# Minibinder edits against a Sphingopyxis flavin reductase family protein

Target sequence: MEADVSSRLKQVLRYLPASVGIVTSYSLDGDEPVGLAMSAVMPMSLEPCSMAISINRSGSSYPSMISAGEFCLNLLDTDTYQFLEPFVGSRLREQRFGCDWQKHGKLWYIPNAPANIFCKIEKVVSYGTHDLVIGKVVELLTRPSSDLLCWADGSLGRFSRLQ

Starting binder sequence: GSILEAFDKALSKLSDEDSKEGLRKALGYLFYFALNNYDDDEDADEVEDLIEKIFDALEDAADSDGDEAEEIAEKIAELADDLEDALDRFLRR

Folding the sequences together gives this model.
Amino acid sequence: MEADVSSRLKQVLRYLPASVGIVTSYSLDGDEPVGLAMSAVMPMSLEPCSMAISINRSGSSYPSMISAGEFCLNLLDTDTYQFLEPFVGSRLREQRFGCDWQKHGKLWYIPNAPANIFCKIEKVVSYGTHDLVIGKVVELLTRPSSDLLCWADGSLGRFSRLQ
Amino acid sequence: GSILEAFDKALSKLSDEDSKEGLRKALGYLFYFALNNYDDDEDADEVEDLIEKIFDALEDAADSDGDEAEEIAEKIAELADDLEDALDRFLRR
Repeated sequence: MEADVSSRLKQVLRYLPASVGIVTSYSLDGDEPVGLAMSAVMPMSLEPCSMAISINRSGSSYPSMISAGEFCLNLLDTDTYQFLEPFVGSRLREQRFGCDWQKHGKLWYIPNAPANIFCKIEKVVSYGTHDLVIGKVVELLTRPSSDLLCWADGSLGRFSRLQ
Repeated sequence: GSILEAFDKALSKLSDEDSKEGLRKALGYLFYFALNNYDDDEDADEVEDLIEKIFDALEDAADSDGDEAEEIAEKIAELADDLEDALDRFLRR
């Protein structure tokens, strides 16, 4: 085979639409927010209400998130997709959090995002380079959204109804 | 303004569809990197350098027009190809 399985899987995943979000947590002392952009998000169950995320253990936010034991998932739409820009590469890290964020306890969240999902970590399962982190939902905020964001075909897009 | 504003502005200055597609490809690789948690500077220096060059070129294109914008868009397309290659090498680590 000229292409290995991982290269072929990367191409096939272009056909798997994913949600787009920013997952936030906080530093060990609780004083500073941390976060990462993510498309590896799924609902886990409604009993208990839970979310799952796949997080790279080598990422800079991983130690803080595991130590904090909680995270907020901010789902994005076309009015909030600009929040992703400071998460593109490490050079803009100091611009990730600012006055356009708010706090719920120690967790920072995007107040105009269509959804903010506040989770306590209940289970962590290591596999390969990533941990599957399962969080029980303890609080929710929601708002009417603009067009929802999707990640598909190697690009950031918006959801359109068939009808 | 922001890089996303620069992208929208630069895109609006182009008439050539290949140039527009080059910009879209570059933006796609930028967000691919972000969404896959690749923020280890020690392992990603080449990728980070290309990202900076693309950001700078997008701002230049947003502040240009006509043939100049199309020329900068060609540069961005070349940087996007370089970024794709760098991302492929990075993922093999």

All structures and changes in binding described here were computed, not measured.

## Step 1: A34S+D39E

Per the model, binding after A34S+D39E fell below that of the reference, the best design so far. Binder A34, in helix 2, had rested against target V88, whereas serine hydrogen-bonded to the backbone of target F87 and G89. Lengthening loop residue D39 exchanged hydrogen bonds to target S60 and a salt bridge to R93 for contact with G89 and a bridge to R96. Binder F33 also left target G89. Neither edit could be blamed alone, and both were dropped.

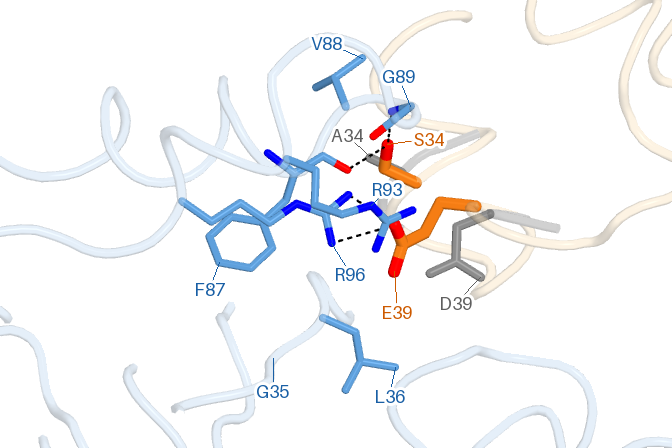
D39E and A34S near target F87, V88, G89, R93 and R96, with old side chains gray, new ones orange and target residues blue. These views use one predicted model apiece and draw its polar contacts as dashes; the text goes by what most predictions agree on, which may be fewer bonds.

## Step 2: F55Y

For F55Y, the predicted verdict was neutral. In binder helix 3, tyrosine preserved the phenylalanine's contact with target V88 and also reached R91. The added hydroxyl seemed tolerated but of little value, so F55 stayed.

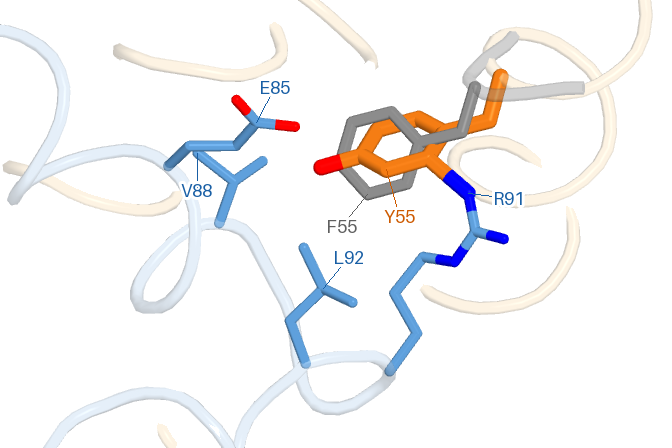
F55Y beside target E85, V88, R91 and L92.

## Step 3: A34S+L35K

With A34S+L35K applied, binding was expected to go down. Binder L35, in helix 2, had nestled among target A37, M38, S39 and W151, but lysine only grazed S39 and W151. Binder S34 gave up target V88 and merely brushed A37, while binder Y38 gained a hydrogen bond to target N56. A charge probably suited this largely nonpolar patch poorly, although the serine may have contributed. The pair was discarded.

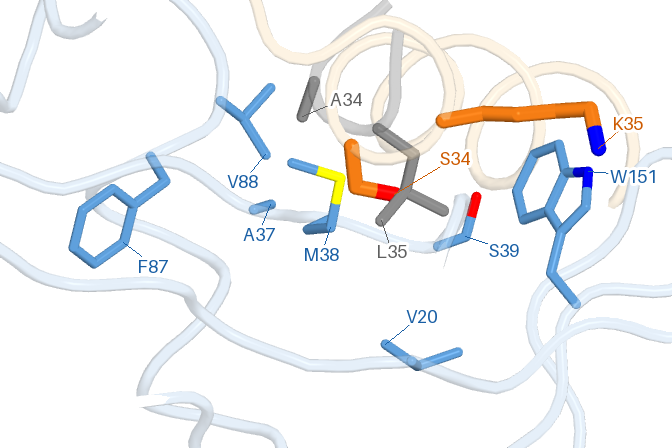
L35K and A34S with target A37, M38, S39, V88 and W151.

## Step 4: A34L+N37L

Modelled binding after A34L+N37L moved far downward from the reference. Binder A34 had lain against target V88, and loop residue N37 against target L36. The variant could not be placed reliably, so its contacts were unknown. Leucine may have been too bulky at position 34, but the edits were not tested separately. Neither was kept.

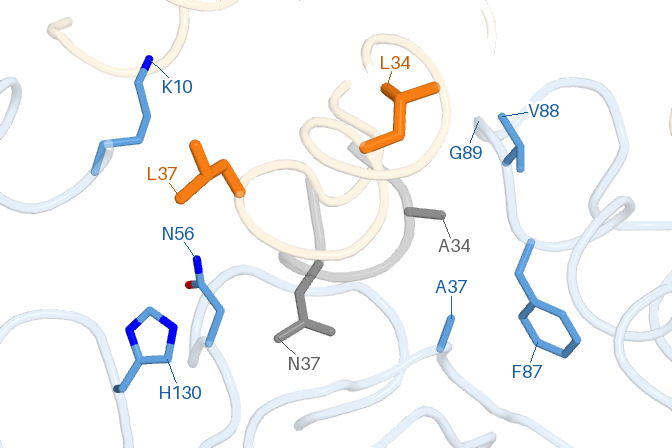
N37L and A34L laid onto the reference pose, near target A37, N56, F87 and V88.

## Step 5: L30E

The computed verdict on L30E was a large loss. Binder L30, in helix 2, had made a nonpolar contact with target V88, and the variant yielded no trustworthy binding geometry. A plausible cause was the cost of stripping water from a carboxylate beside a valine. L30 was retained.

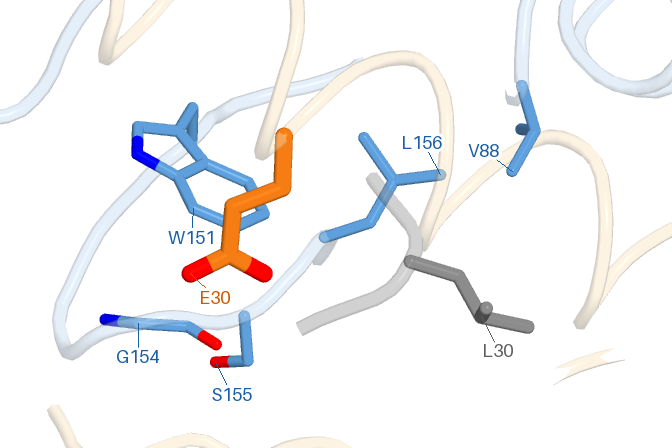
L30E laid onto the reference pose, near target V88, W151 and L156.

## Step 6: L4N

With L4N in the binder, binding was predicted to stay flat. In helix 1, leucine had leaned on target Y81 and Q82. Asparagine lost Q82 but stayed against Y81 and hydrogen-bonded to it, apparently an even trade. The reference was unchanged.

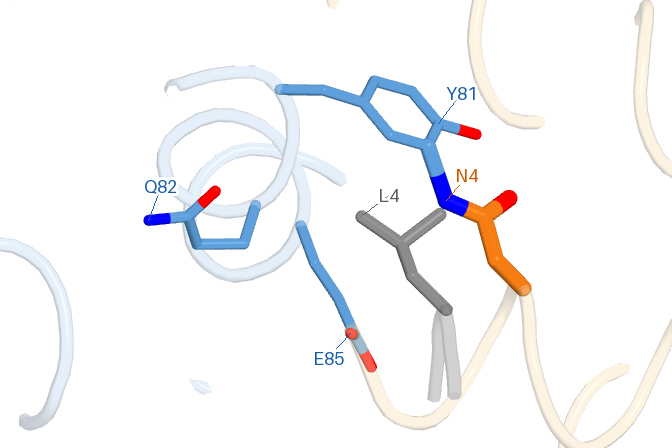
L4N beside target Y81, Q82 and E85.

## Step 7: D8Y+E48W

According to the model, D8Y+E48W moved binding downward. Binder E48, in helix 3, had hydrogen-bonded to the side chain and backbone of target S90, whereas tryptophan only lay against G89. Position 8, in helix 1, went from no stable contact to skimming target Y81. Binder N37 gained hydrogen bonds to target A37 and N56, but binder L30, F33 and D39 lost their respective interactions with target V88, G89 and R93. This wider rearrangement may have caused the decline, and both edits were dropped.

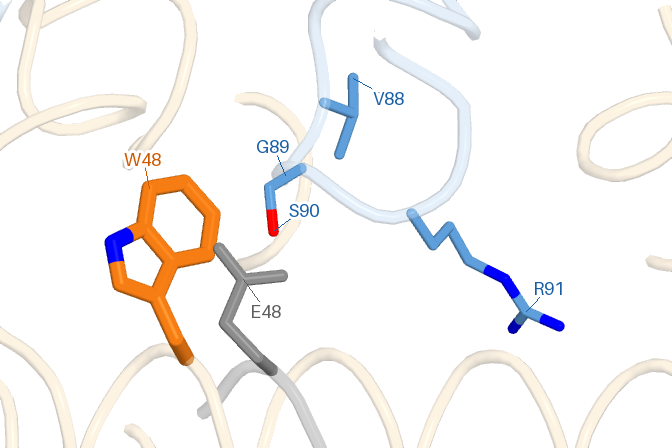
E48W with target V88, G89, S90 and R91.

## Step 8: E48D

E48D received a neutral verdict from the model. The shorter acid lost the hydrogen bonds to target S90 and hardly reached G89 or S90. Those bonds therefore seemed dispensable here, and their loss alone was unlikely to explain step 7. E48 stayed.

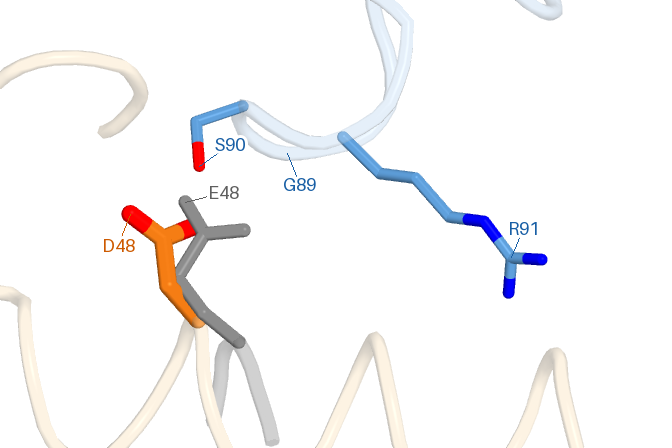
E48D near target G89, S90 and R91.

## Step 9: L4P+R92L

Applying L4P+R92L was predicted to weaken binding. Binder P4 held on to target Y81 but lost Q82. In helix 4, position 92 swapped faint contacts with target D4 and S7 for a faint one with K10, and binder R93 settled against target L13. Proline may have disturbed helix 1, though its effect was not isolated. Neither edit was carried forward.

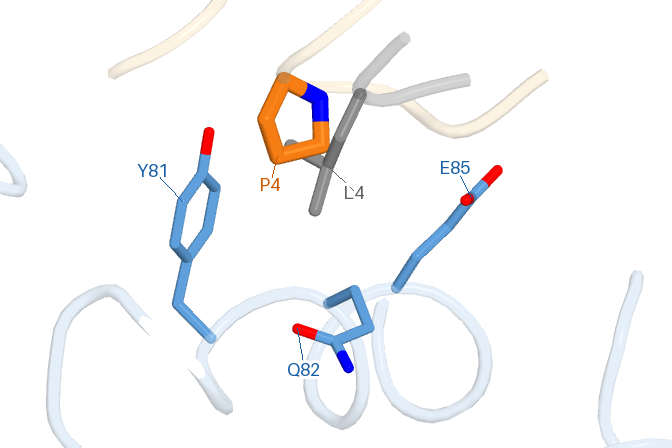
L4P beside target Y81, Q82 and E85.

## Step 10: R92Q

After R92Q, computed binding moved neither up nor down. The binder's arginine had only brushed target D4 and S7, and glutamine was similarly distant from D4 and S6. The position appeared peripheral in this reference, and R92 remained.

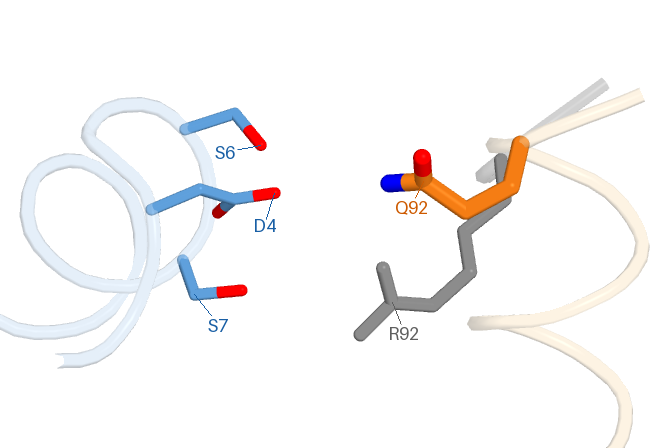
R92Q near target D4, S6 and S7.

## Step 11: L91E

For L91E, the predicted verdict was a large gain. In binder helix 4, leucine had scarcely reached target K10, whereas glutamate formed a salt bridge with it. Charge pairing was the likely benefit, perhaps helped by changes farther away: binder A34 met target F87, binder N37 hydrogen-bonded to the backbone of target A37, and the backbone of binder D39 bonded to target R93. This variant became the reference.

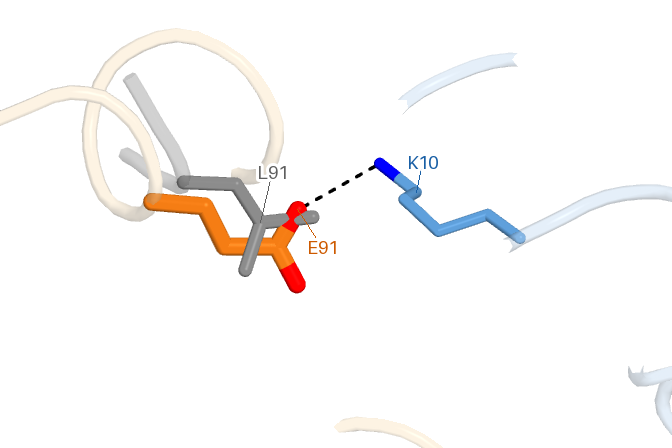
L91E beside target K10.

## Step 12: L4I

With L4I applied, binding was expected to hold level. In the new reference, binder L4 touched target Y81, Q82 and E85, and isoleucine touched the same residues. Moving the side chain's branch point seemed immaterial, and the edit was not kept.

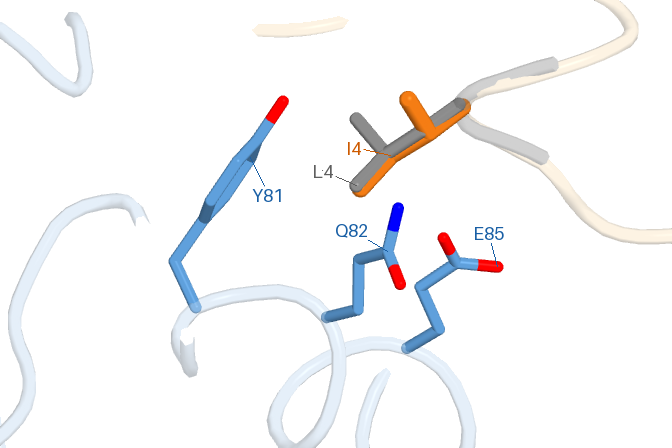
L4I with target Y81, Q82 and E85.

## Step 13: L4F+F31L+L35F

Per the model, binding after L4F+F31L+L35F rose above the reference. Binder F4 kept the leucine's partners and added target L84 and L156. In helix 2, the smaller L31 retained target W151 and L156 but released L84 and V88, while F35 kept target A37, M38 and W151 and added S39 and L84. In effect, an aromatic ring moved one helical turn, possibly filling the nonpolar surface better.

Elsewhere, binder D40 traded contact with target G59 for a hydrogen bond to S90, and binder D56 formed a salt bridge with target R91. The contacts that binder A34 and D39 had gained in step 11 disappeared. All three edits entered the reference, with their individual contributions unresolved.

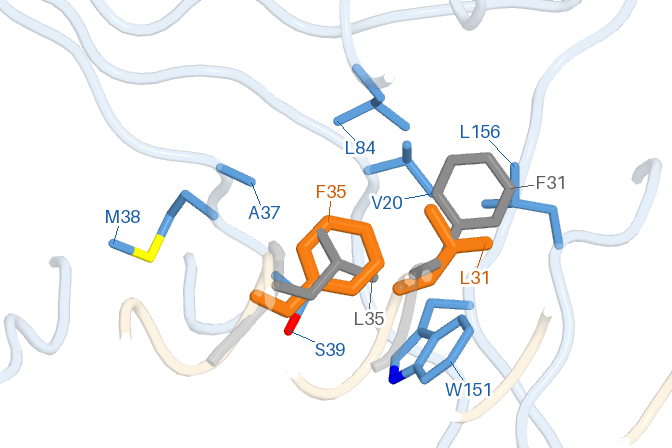
L35F and F31L among target A37, M38, S39, L84, W151 and L156.

## Step 14: D41M+F55W

The modelled verdict on D41M+F55W was a gain. Binder loop residue D41 had hardly met target S58, whereas methionine rested against it. Binder W55 kept target V88 and R91 and extended to E85 and L92. Binder S2 gained a hydrogen bond to target Q82, and binder F35 reached target L156.

Binder D39 replaced its salt bridge to target R93 with a backbone hydrogen bond, while binder N36 and D40 lost bonds to target N56 and S90, respectively. Broader packing by either new side chain could have explained the improvement, and both joined the reference.

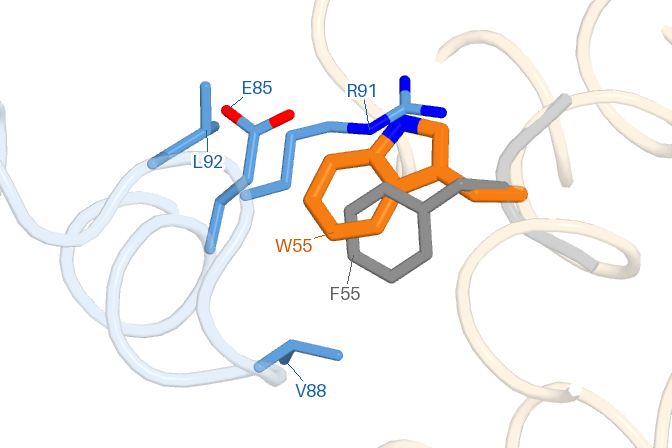
F55W with target E85, V88, R91 and L92.

## Step 15: R24K+E48D+E91Q

With R24K+E48D+E91Q applied, predicted binding went down. Binder position 24, in helix 2, stayed at the fringe of target G154, and D48 preserved the hydrogen bonds to target S90 but left G89. Binder Q91 lost the salt bridge to target K10. Among other shifts, binder F35 traded target L156 for V20, and binder D40 left target L36 and paired with R93. Steps 8 and 11 suggested the missing charge at 91 as the main cause, without proving it. The edits were dropped.

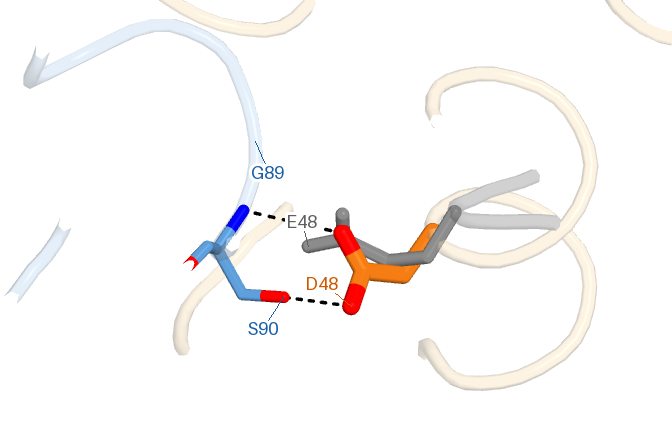
E48D beside target G89 and S90.

## Step 16: R24H

Modelled binding after R24H stayed about level with the reference. Histidine, like arginine, only skimmed target G154, and binder F35 lost contact with target L156 at no evident cost. The edit was not adopted.

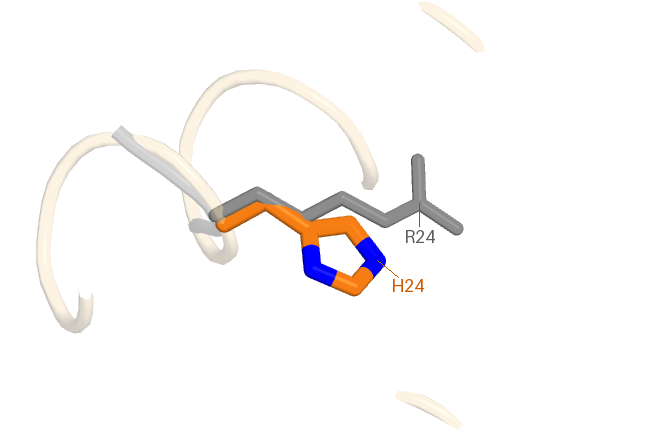
R24H, with no target residue near enough to be drawn.

## Final design and what the predictions favored

The best design came from step 14 and carried L4F+F31L+L35F+D41M+F55W+L91E. It was predicted to bind far better than the start, with a confidently modelled interface.

Final binder sequence: GSIFEAFDKALSKLSDEDSKEGLRKALGYLLYFAFNNYDDMEDADEVEDLIEKIWDALEDAADSDGDEAEEIAEKIAELADDLEDALDRFERR

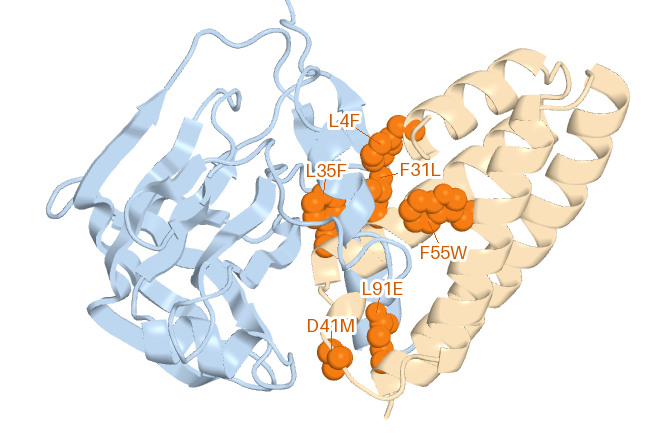
The final complex, with the target pale blue, the binder pale orange and side chains that differ from the start as orange spheres.

The predictions favored a nonpolar core flanked by acids facing the target's basic residues. The clearest preference was for glutamate at binder position 91, which joined D88 in pairing with target K10. In the final model, binder E52, D56 and E59 likewise paired with target R91, and binder D39 with target R96, while binder D40 hydrogen-bonded to target S60 and S61.

In the core, the favored arrangement placed binder L30 and a small A34 against target V88, with binder L31 and F35 against target W151. Aromatics at binder positions 4, 35 and 55 and methionine at 41 were favored in combination with other edits. Binder positions 24 and 92 tolerated polar replacements, and 48 accepted either acid.

The predictions argued most directly against an acid at binder position 30. Combined edits also cautioned against lysine at 35, serine or leucine at 34, proline at 4, tryptophan at 48 and removal of the negative charge at 91.